The target is an OTU domain-containing protein from Endopterygota.

Target sequence: MKREVLKIQGLLVPHHVVPIKGDGSCLFRALSFLIFNSQKQAPLVRRQIVQLVASDWHSFGILSHDANGDNYRSSADYLEEMSQPYCYGGYCELKAAARIYNYRFEVFRSGELYADAGNHGRAVRRLRFTRDLSCGHFDAYVPA

Starting antibody Fv, numbered sequentially along each chain: VH: QVQLVQSGAELKKPGSSVKVSCKASGYNFNEYHMNWVKQAPGQGLEWIGRIFPGTRNTHYNQDFKDKATLTVDKSTNTAYMELSSLRSEDTAVYYCARLDIAGISDWGQGTLVTVSS VL: DIQMTQSPSTLSASVGDRVTITCKASENVYDYLSWYQQKPGKAPKLLIYGADILKTGVPSRFSGSGSGTDFTLTISSLQPDDFATYYCGQIYSKPSTFGQGTKVEVK

Co-folded model of the target and the binder:
């Protein structure tokens, strides 16, 4: 199992990389693994996240990004597009996941904290983010 | 429970048109794509297109873009498919089916459209 | 368009047999592949989605496997209720497309 070291509160902490299938569902598969210990709930995780974003559009709309990097114009446009399996999720969807599930999510890039969502004090789940901005990929971390 | 109830069988003459309805219940109609699928007698399944009621955006199979028109009535939670310029090869059972997390999973009972002189 | 090709077109089997149906996609559909059962005069019924996820209420003798372009539906021990036509279908690319069907009939 591949092993990487994360910088957490000034300490170097080893983690195992859990590989996630690479496609437009990779964030949702990584979240499915971190929440349910299986990638198979990715379709359910996507639906729950996308429905929350659409239902609380005033909170999430400004965080949303379409394929061109622009915010979606409406919650209906968001729901239509983001419900499709080839649409990549990002920070908007991570923020929504933190509100739906009782976890704090921390995203690491090259071993350093890159983004986070959810309140301190919740159980922590960690994601690995790789590749450039145009084609990002998510894997999961588990403590080593 | 999700339920899709389609309008009854139609007997049509060549050159006419038909509008098939699909009334949805048991879920939020505006939040899922509605698909339409053709099955000619003794044949397999052929995707016609889909509509998203929340935006009314449609996507058509190229083979049906000049044949089928998909619309919705949000106030009655009803999807419609209109077939124009009917010909004998349009004789088929037509299904509406909802796209959900499991894919195209909830199907109506089907509507037989028969085109004959 | 992504073509879905099933094998075999027709399969004769007996109750208790292990039945295997294959589906090949002309392009990568990842795991966005479903299996359907259809009996005469009825709408298709979803059995498996995401290539290997069993729909709630479907008997565990049904299973799916594969990813990318090559997929398999297996019935571990055929029951009388399982004589039907089976279709694969993909929802990765528009138009959504279905295999031509596999009729499982009494030997």
């Amino acid at each position: 199992m591949k092993r990487e070291v994360l910088k957490i509160q000034g300490l170097l902490v080893p983690h195992h990389v859990v590989p996630i299938k690479g496609d437009g569902s990779c964030l949702f598969r990584a979240l499915s693994f971190l929440i349910f210990n299986s990638q198979k709930q990715a379709p359910l995780v996507r639906r729950q996240i996308v429905q929350l974003v659409a239902s609380d559009w005033h909170s999430f709309g400004i965080l949303s990004h379409d394929a061109n990097g622009d915010n979606y114009r409406s919650s209906a446009d968001y729901l239509e597009e983001m419900s499709q399996p080839y649409c990549y999720g990002g920070y908007c969807e991570l923020k929504a996941a933190a509100r739906i599930y009782n976890y704090r999510f921390e995203v690491f890039r090259s071993g350093e904290l890159y983004a986070d969502a959810g309140n301190h004090g919740r159980a922590v789940r960690r994601l690995r983010f790789t590749r450039d901005l145009s084609c990002g990929h998510f894997d999961a971390y588990v403590p080593a | 429970q999700v339920q899709l109830v389609q309008s009854g069988a139609e007997l049509k003459k060549p050159g006419s048109s038909v509008k098939v309805s699909c009334k949805a219940s048991g879920y939020n109609f505006n939040e899922y794509h509605m698909n339409w699928v053709k099955q000619a007698p003794g044949q397999g399944l052929e995707w016609i297109g889909r509509i998203f009621p929340g935006t009314r955006n449609t996507h058509y199979n190229q083979d049906f873009k000049d044949k089928a028109t998909l619309t919705v009535d949000k106030s009655t939670n009803t999807a419609y498919m209109e077939l124009s310029s009917l010909r004998s090869e349009d004789t088929a059972v037509y299904y509406c089916a909802r796209l959900d997390i499991a894919g195209i999973s909830d199907w109506g009972q089907g509507t037989l459209v028969t085109v004959s002189s | 368009d992504i073509q879905m090709t099933q094998s075999p077109s027709t399969l004769s089997a007996s109750v208790g047999d292990r039945v295997t149906i294959t589906c090949k996609a002309s392009e990568n559909v990842y795991d966005y592949l479903s299996w359907y059962q259809q009996k005469p005069g009825k709408a298709p019924k979803l059995l498996i989605y995401g290539a290997d996820i069993l729909k709630t209420g479907v008997p565990s003798r049904f299973s799916g496997s594969g990813s990318g372009t090559d997929f398999t539906l297996t019935i571990s021990s055929l029951q009388p209720d399982d004589f039907a036509t089976y279709y694969c279908g993909q929802i990765y690319s528009k138009p959504s497309t279905f295999g031509q069907g596999t009729k499982v009939e009494v030997k």

All structures and binding changes here are computed, reflecting how a model rates each variant's interface, and none is measured.

## Variant 1, CDR-H1

Problem: What does VH Tyr32→Asp do to the starting design?

Solution: It is predicted to be damaging. The tyrosine rests against Arg47 on a target helix. Aspartate forms a salt bridge instead, but VH Arg98 now lies near that same positive charge. The bridge apparently cannot make up for the lost ring.

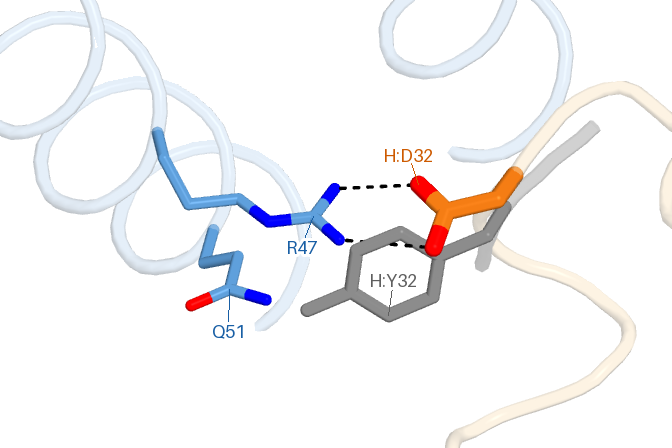
VH Tyr32→Asp beside target Arg47 and Gln51, with the old side chain gray, the new one orange and target residues blue. Throughout, dashed lines are the polar contacts of just the one model drawn; the text follows the consensus of the predictions, so the two can differ.

## Variant 2, CDR-H1

Problem: How does the opposite charge, VH Tyr32→Arg, fare?

Solution: Predicted affinity is lower. Ring packing gives way to a like-charge encounter with target Arg47. VH Asp100 gains a salt bridge to Arg47, while VL Tyr32 loses a hydrogen bond to the target's Pro85 backbone. Both results suggest a preference for the neutral ring, which stays.

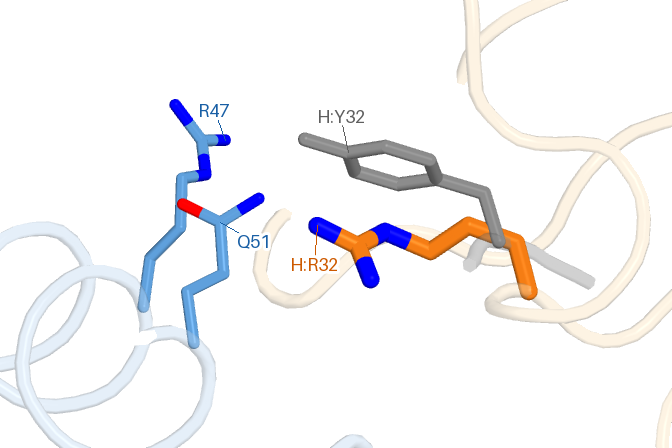
VH Tyr32→Arg with target Arg47 and Gln51.

## Variant 3, CDR-L2

Problem: What follows from VL Asp52→Arg?

Solution: The variant underperforms badly in silico. Aspartate only grazes target Lys40, and with arginine the model finds no reliable binding arrangement. Repulsion from the lysine is a plausible cause.

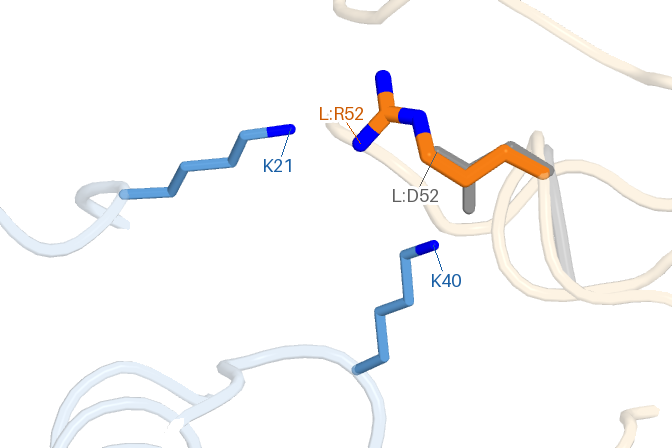
VL Asp52→Arg near target Lys21 and Lys40.

## Variant 4, CDR-H1

Problem: What is the effect of VH His33→Phe?

Solution: This mutation is predicted to be advantageous and enters the working design. Both rings lie against target Glu80, and VH Glu31 gains a salt bridge to target Arg47. The less polar ring may sit better along the glutamate's carbon chain.

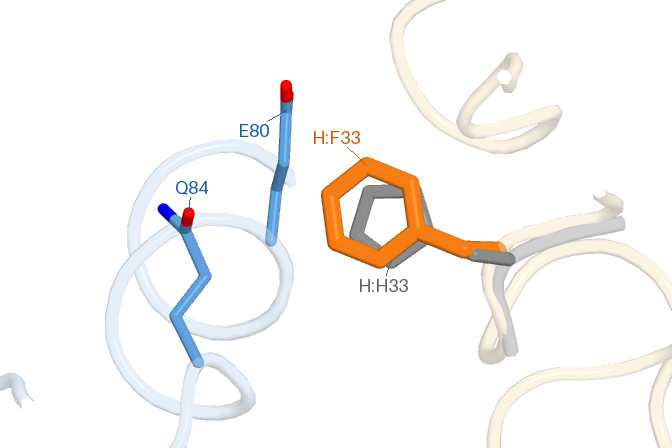
VH His33→Phe with target Glu80 and Gln84.

## Variant 5, CDR-L1

Problem: How does VL Tyr30→Asn compare with the working design?

Solution: It is predicted to be tolerated, with no clear gain. Packing against Asp23 in a target loop becomes a hydrogen bond, and VL Asp52 gains a salt bridge to target Lys40. The exchange seems even, and tyrosine is kept.

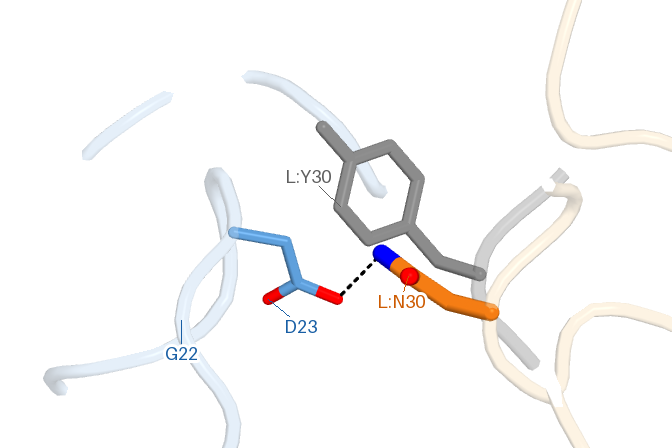
VL Tyr30→Asn beside target Gly22 and Asp23.

## Variant 6, CDR-H1

Problem: What happens with VH Glu31→Tyr?

Solution: Predicted affinity is much lower. Glutamate holds target Arg47 through a salt bridge and a backbone hydrogen bond, hydrogen-bonds to Gln51 and touches Leu79. Tyrosine merely packs against the last two. Although VH Tyr32 picks up a bond to Gln51, losing the links to Arg47 probably matters more.

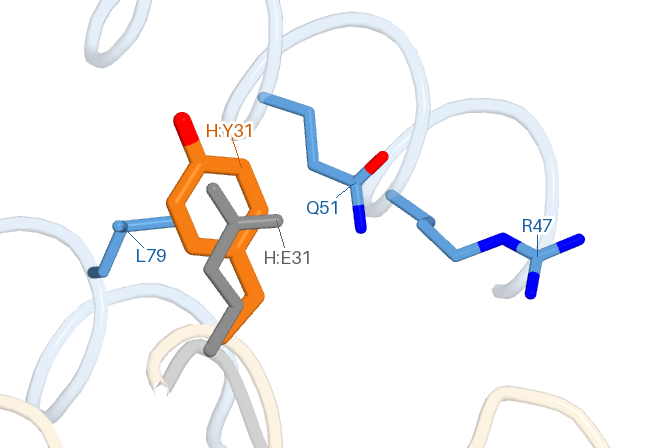
VH Glu31→Tyr among target Arg47, Gln51 and Leu79.

## Variant 7, CDR-L3

Problem: Does VL Pro95→Ser make a difference?

Solution: It outperforms the working design in silico and is carried forward. Neither residue touches the target consistently. Neighboring VL Lys94 now meets target Tyr86, while VL Tyr32 loses its packing on target Asp23 and its bond to the Pro85 backbone. Removing proline may let the loop resettle, though the contacts alone do not explain the gain.

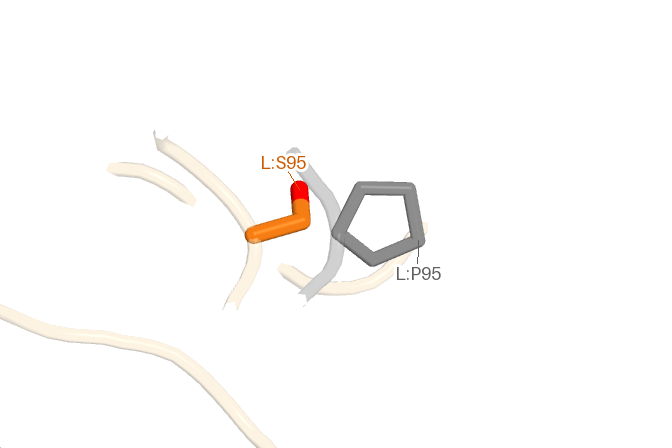
VL Pro95→Ser, with no target residue close enough to draw.

## Variant 8, CDR-H2

Problem: Where does VH Thr55→His lead?

Solution: The mutation is predicted to be severely damaging. Threonine nestles against the target helix at Ala76, Asp77 and Glu80, hydrogen-bonding to Glu80. Histidine leaves the complex uncertain, perhaps because its ring is too bulky for this spot.

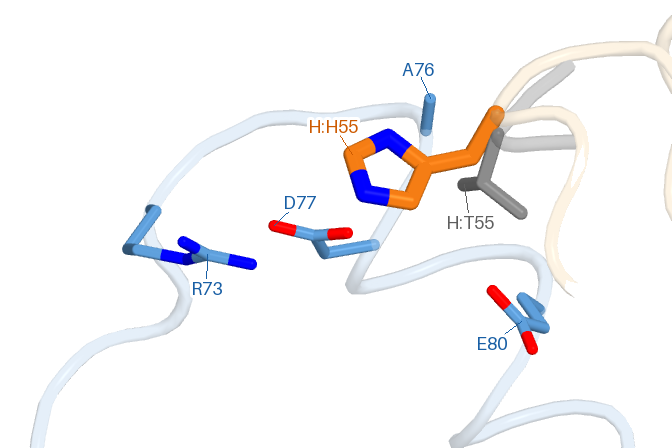
VH Thr55→His with target Arg73, Ala76, Asp77 and Glu80.

## Variant 9, CDR-H1

Problem: How does the working design respond to VH Phe33→Lys?

Solution: Predicted affinity is far lower. Phenylalanine covers target Glu80 and Gln84. Lysine could in principle pair with the glutamate, yet no dependable complex emerges. Given the earlier histidine, the site seems to favor a ring, preferably a nonpolar one.

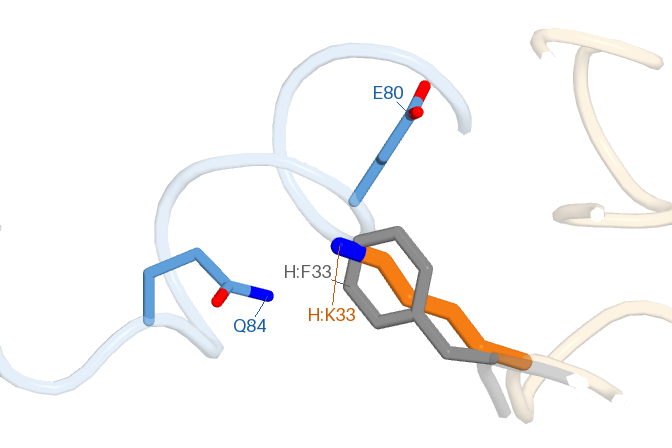
VH Phe33→Lys beside target Glu80 and Gln84.

## Variant 10, CDR-L1

Problem: What comes of VL Asp31→Ile?

Solution: This variant underperforms in silico. Aspartate forms salt bridges with target Lys21 and Arg29, whereas isoleucine only leans on Arg29. A hydrocarbon side chain cannot balance those charges, which likely explains the decline.

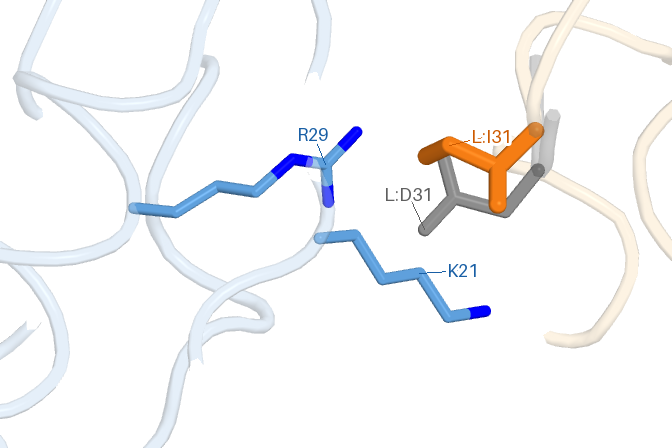
VL Asp31→Ile with target Lys21 and Arg29.

## Variant 11, CDR-H2

Problem: What does VH Asn57→Phe change?

Solution: It falls far behind in silico. Asparagine both touches and hydrogen-bonds to target Glu80, and the model cannot place the phenylalanine variant with confidence. Added bulk and a missing hydrogen-bond donor may both contribute.

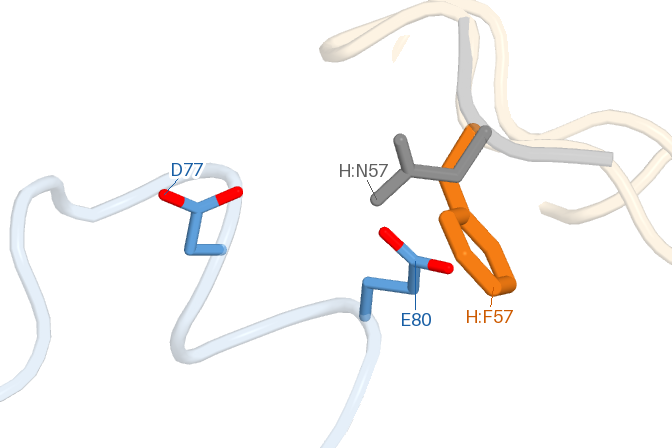
VH Asn57→Phe, overlaid on the earlier design's pose, near target Asp77 and Glu80.

## Variant 12, CDR-L1

Problem: What is predicted for VL Tyr30→Phe?

Solution: Modelled affinity is essentially unchanged, so tyrosine remains. Either ring rests on target Asp23, suggesting the hydroxyl adds little. With asparagine also tolerated, this position looks permissive.

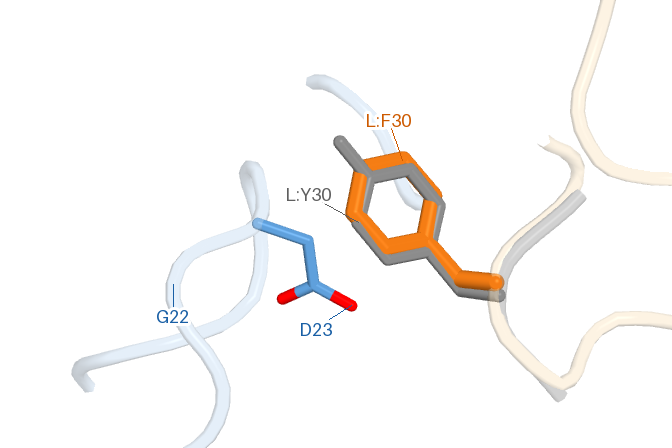
VL Tyr30→Phe next to target Gly22 and Asp23.

## Variant 13, CDR-H3

Problem: How does VH Ile101→Leu perform?

Solution: The swap is predicted to be damaging. Both isomers contact target Pro43, Leu44 and Arg47, so the contacts offer no explanation. Isoleucine's branch nearer the backbone may suit this helical patch better.

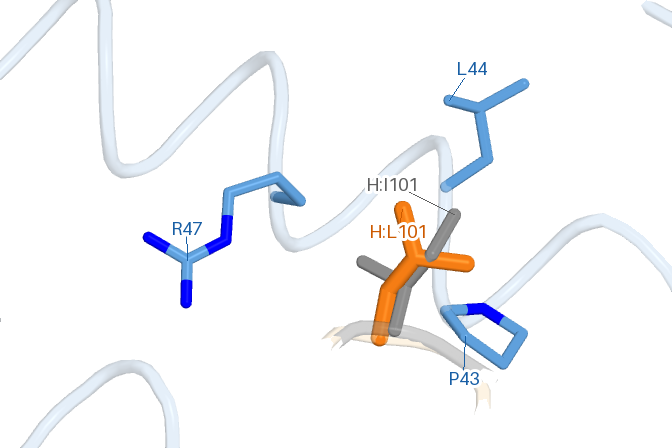
VH Ile101→Leu against target Pro43, Leu44 and Arg47.

## Variant 14, CDR-L3

Problem: What does VL Lys94→Arg bring?

Solution: It is predicted to be tolerated but no better, and lysine stays. Arginine keeps the packing on target Tyr86, adding a hydrogen bond to it and a salt bridge to Glu81. The cost of shedding water from these polar groups may offset the new bonds.

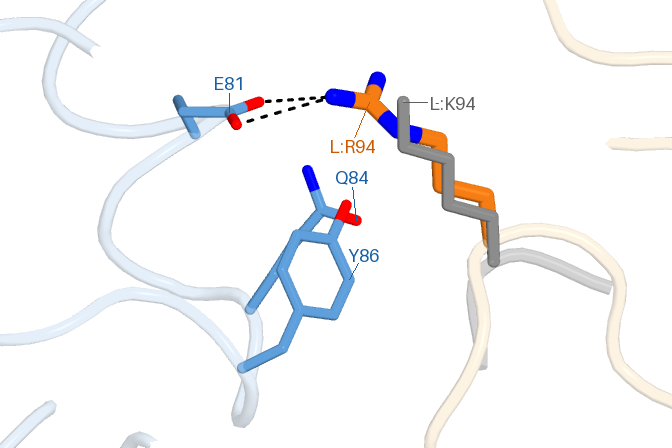
VL Lys94→Arg with target Glu81, Gln84 and Tyr86.

## What the predictions favor

The best design carries VH His33→Phe + VL Pro95→Ser. It far outperforms the start in silico, with a confidently modelled interface.

Final sequence: VH: QVQLVQSGAELKKPGSSVKVSCKASGYNFNEYFMNWVKQAPGQGLEWIGRIFPGTRNTHYNQDFKDKATLTVDKSTNTAYMELSSLRSEDTAVYYCARLDIAGISDWGQGTLVTVSS VL: DIQMTQSPSTLSASVGDRVTITCKASENVYDYLSWYQQKPGKAPKLLIYGADILKTGVPSRFSGSGSGTDFTLTISSLQPDDFATYYCGQIYSKSSTFGQGTKVEVK

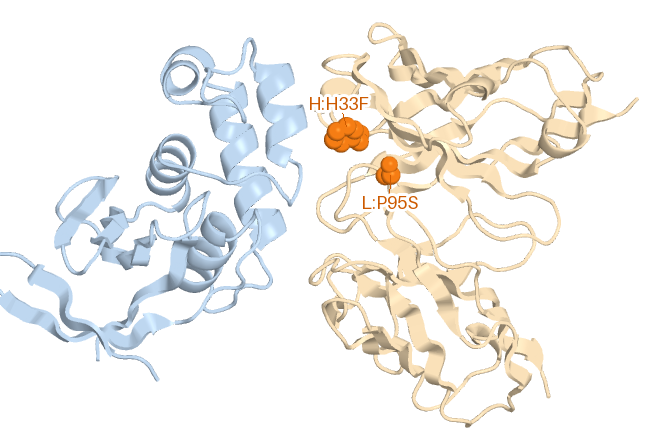
The final complex, with the target pale blue, the binder pale orange and side chains that differ from the start as orange spheres.

Around target Arg47, the predictions favor acidic VH Glu31, aromatic VH Tyr32 and branched, hydrophobic VH Ile101. Around target Glu80, they favor a nonpolar ring at VH 33 and small hydrogen-bonding residues at VH 55 and 57. The target's Lys21, Arg29 and Lys40 are matched by VL Asp31 and Asp52. VL 95 does better as serine than proline, while VL 30 and 94 accept the substitutions tried.

The predictions argue against removing those acids, putting charges at VH 32 or lysine at VH 33, crowding VH 55 or 57 with rings, and treating leucine as equivalent to isoleucine at VH 101.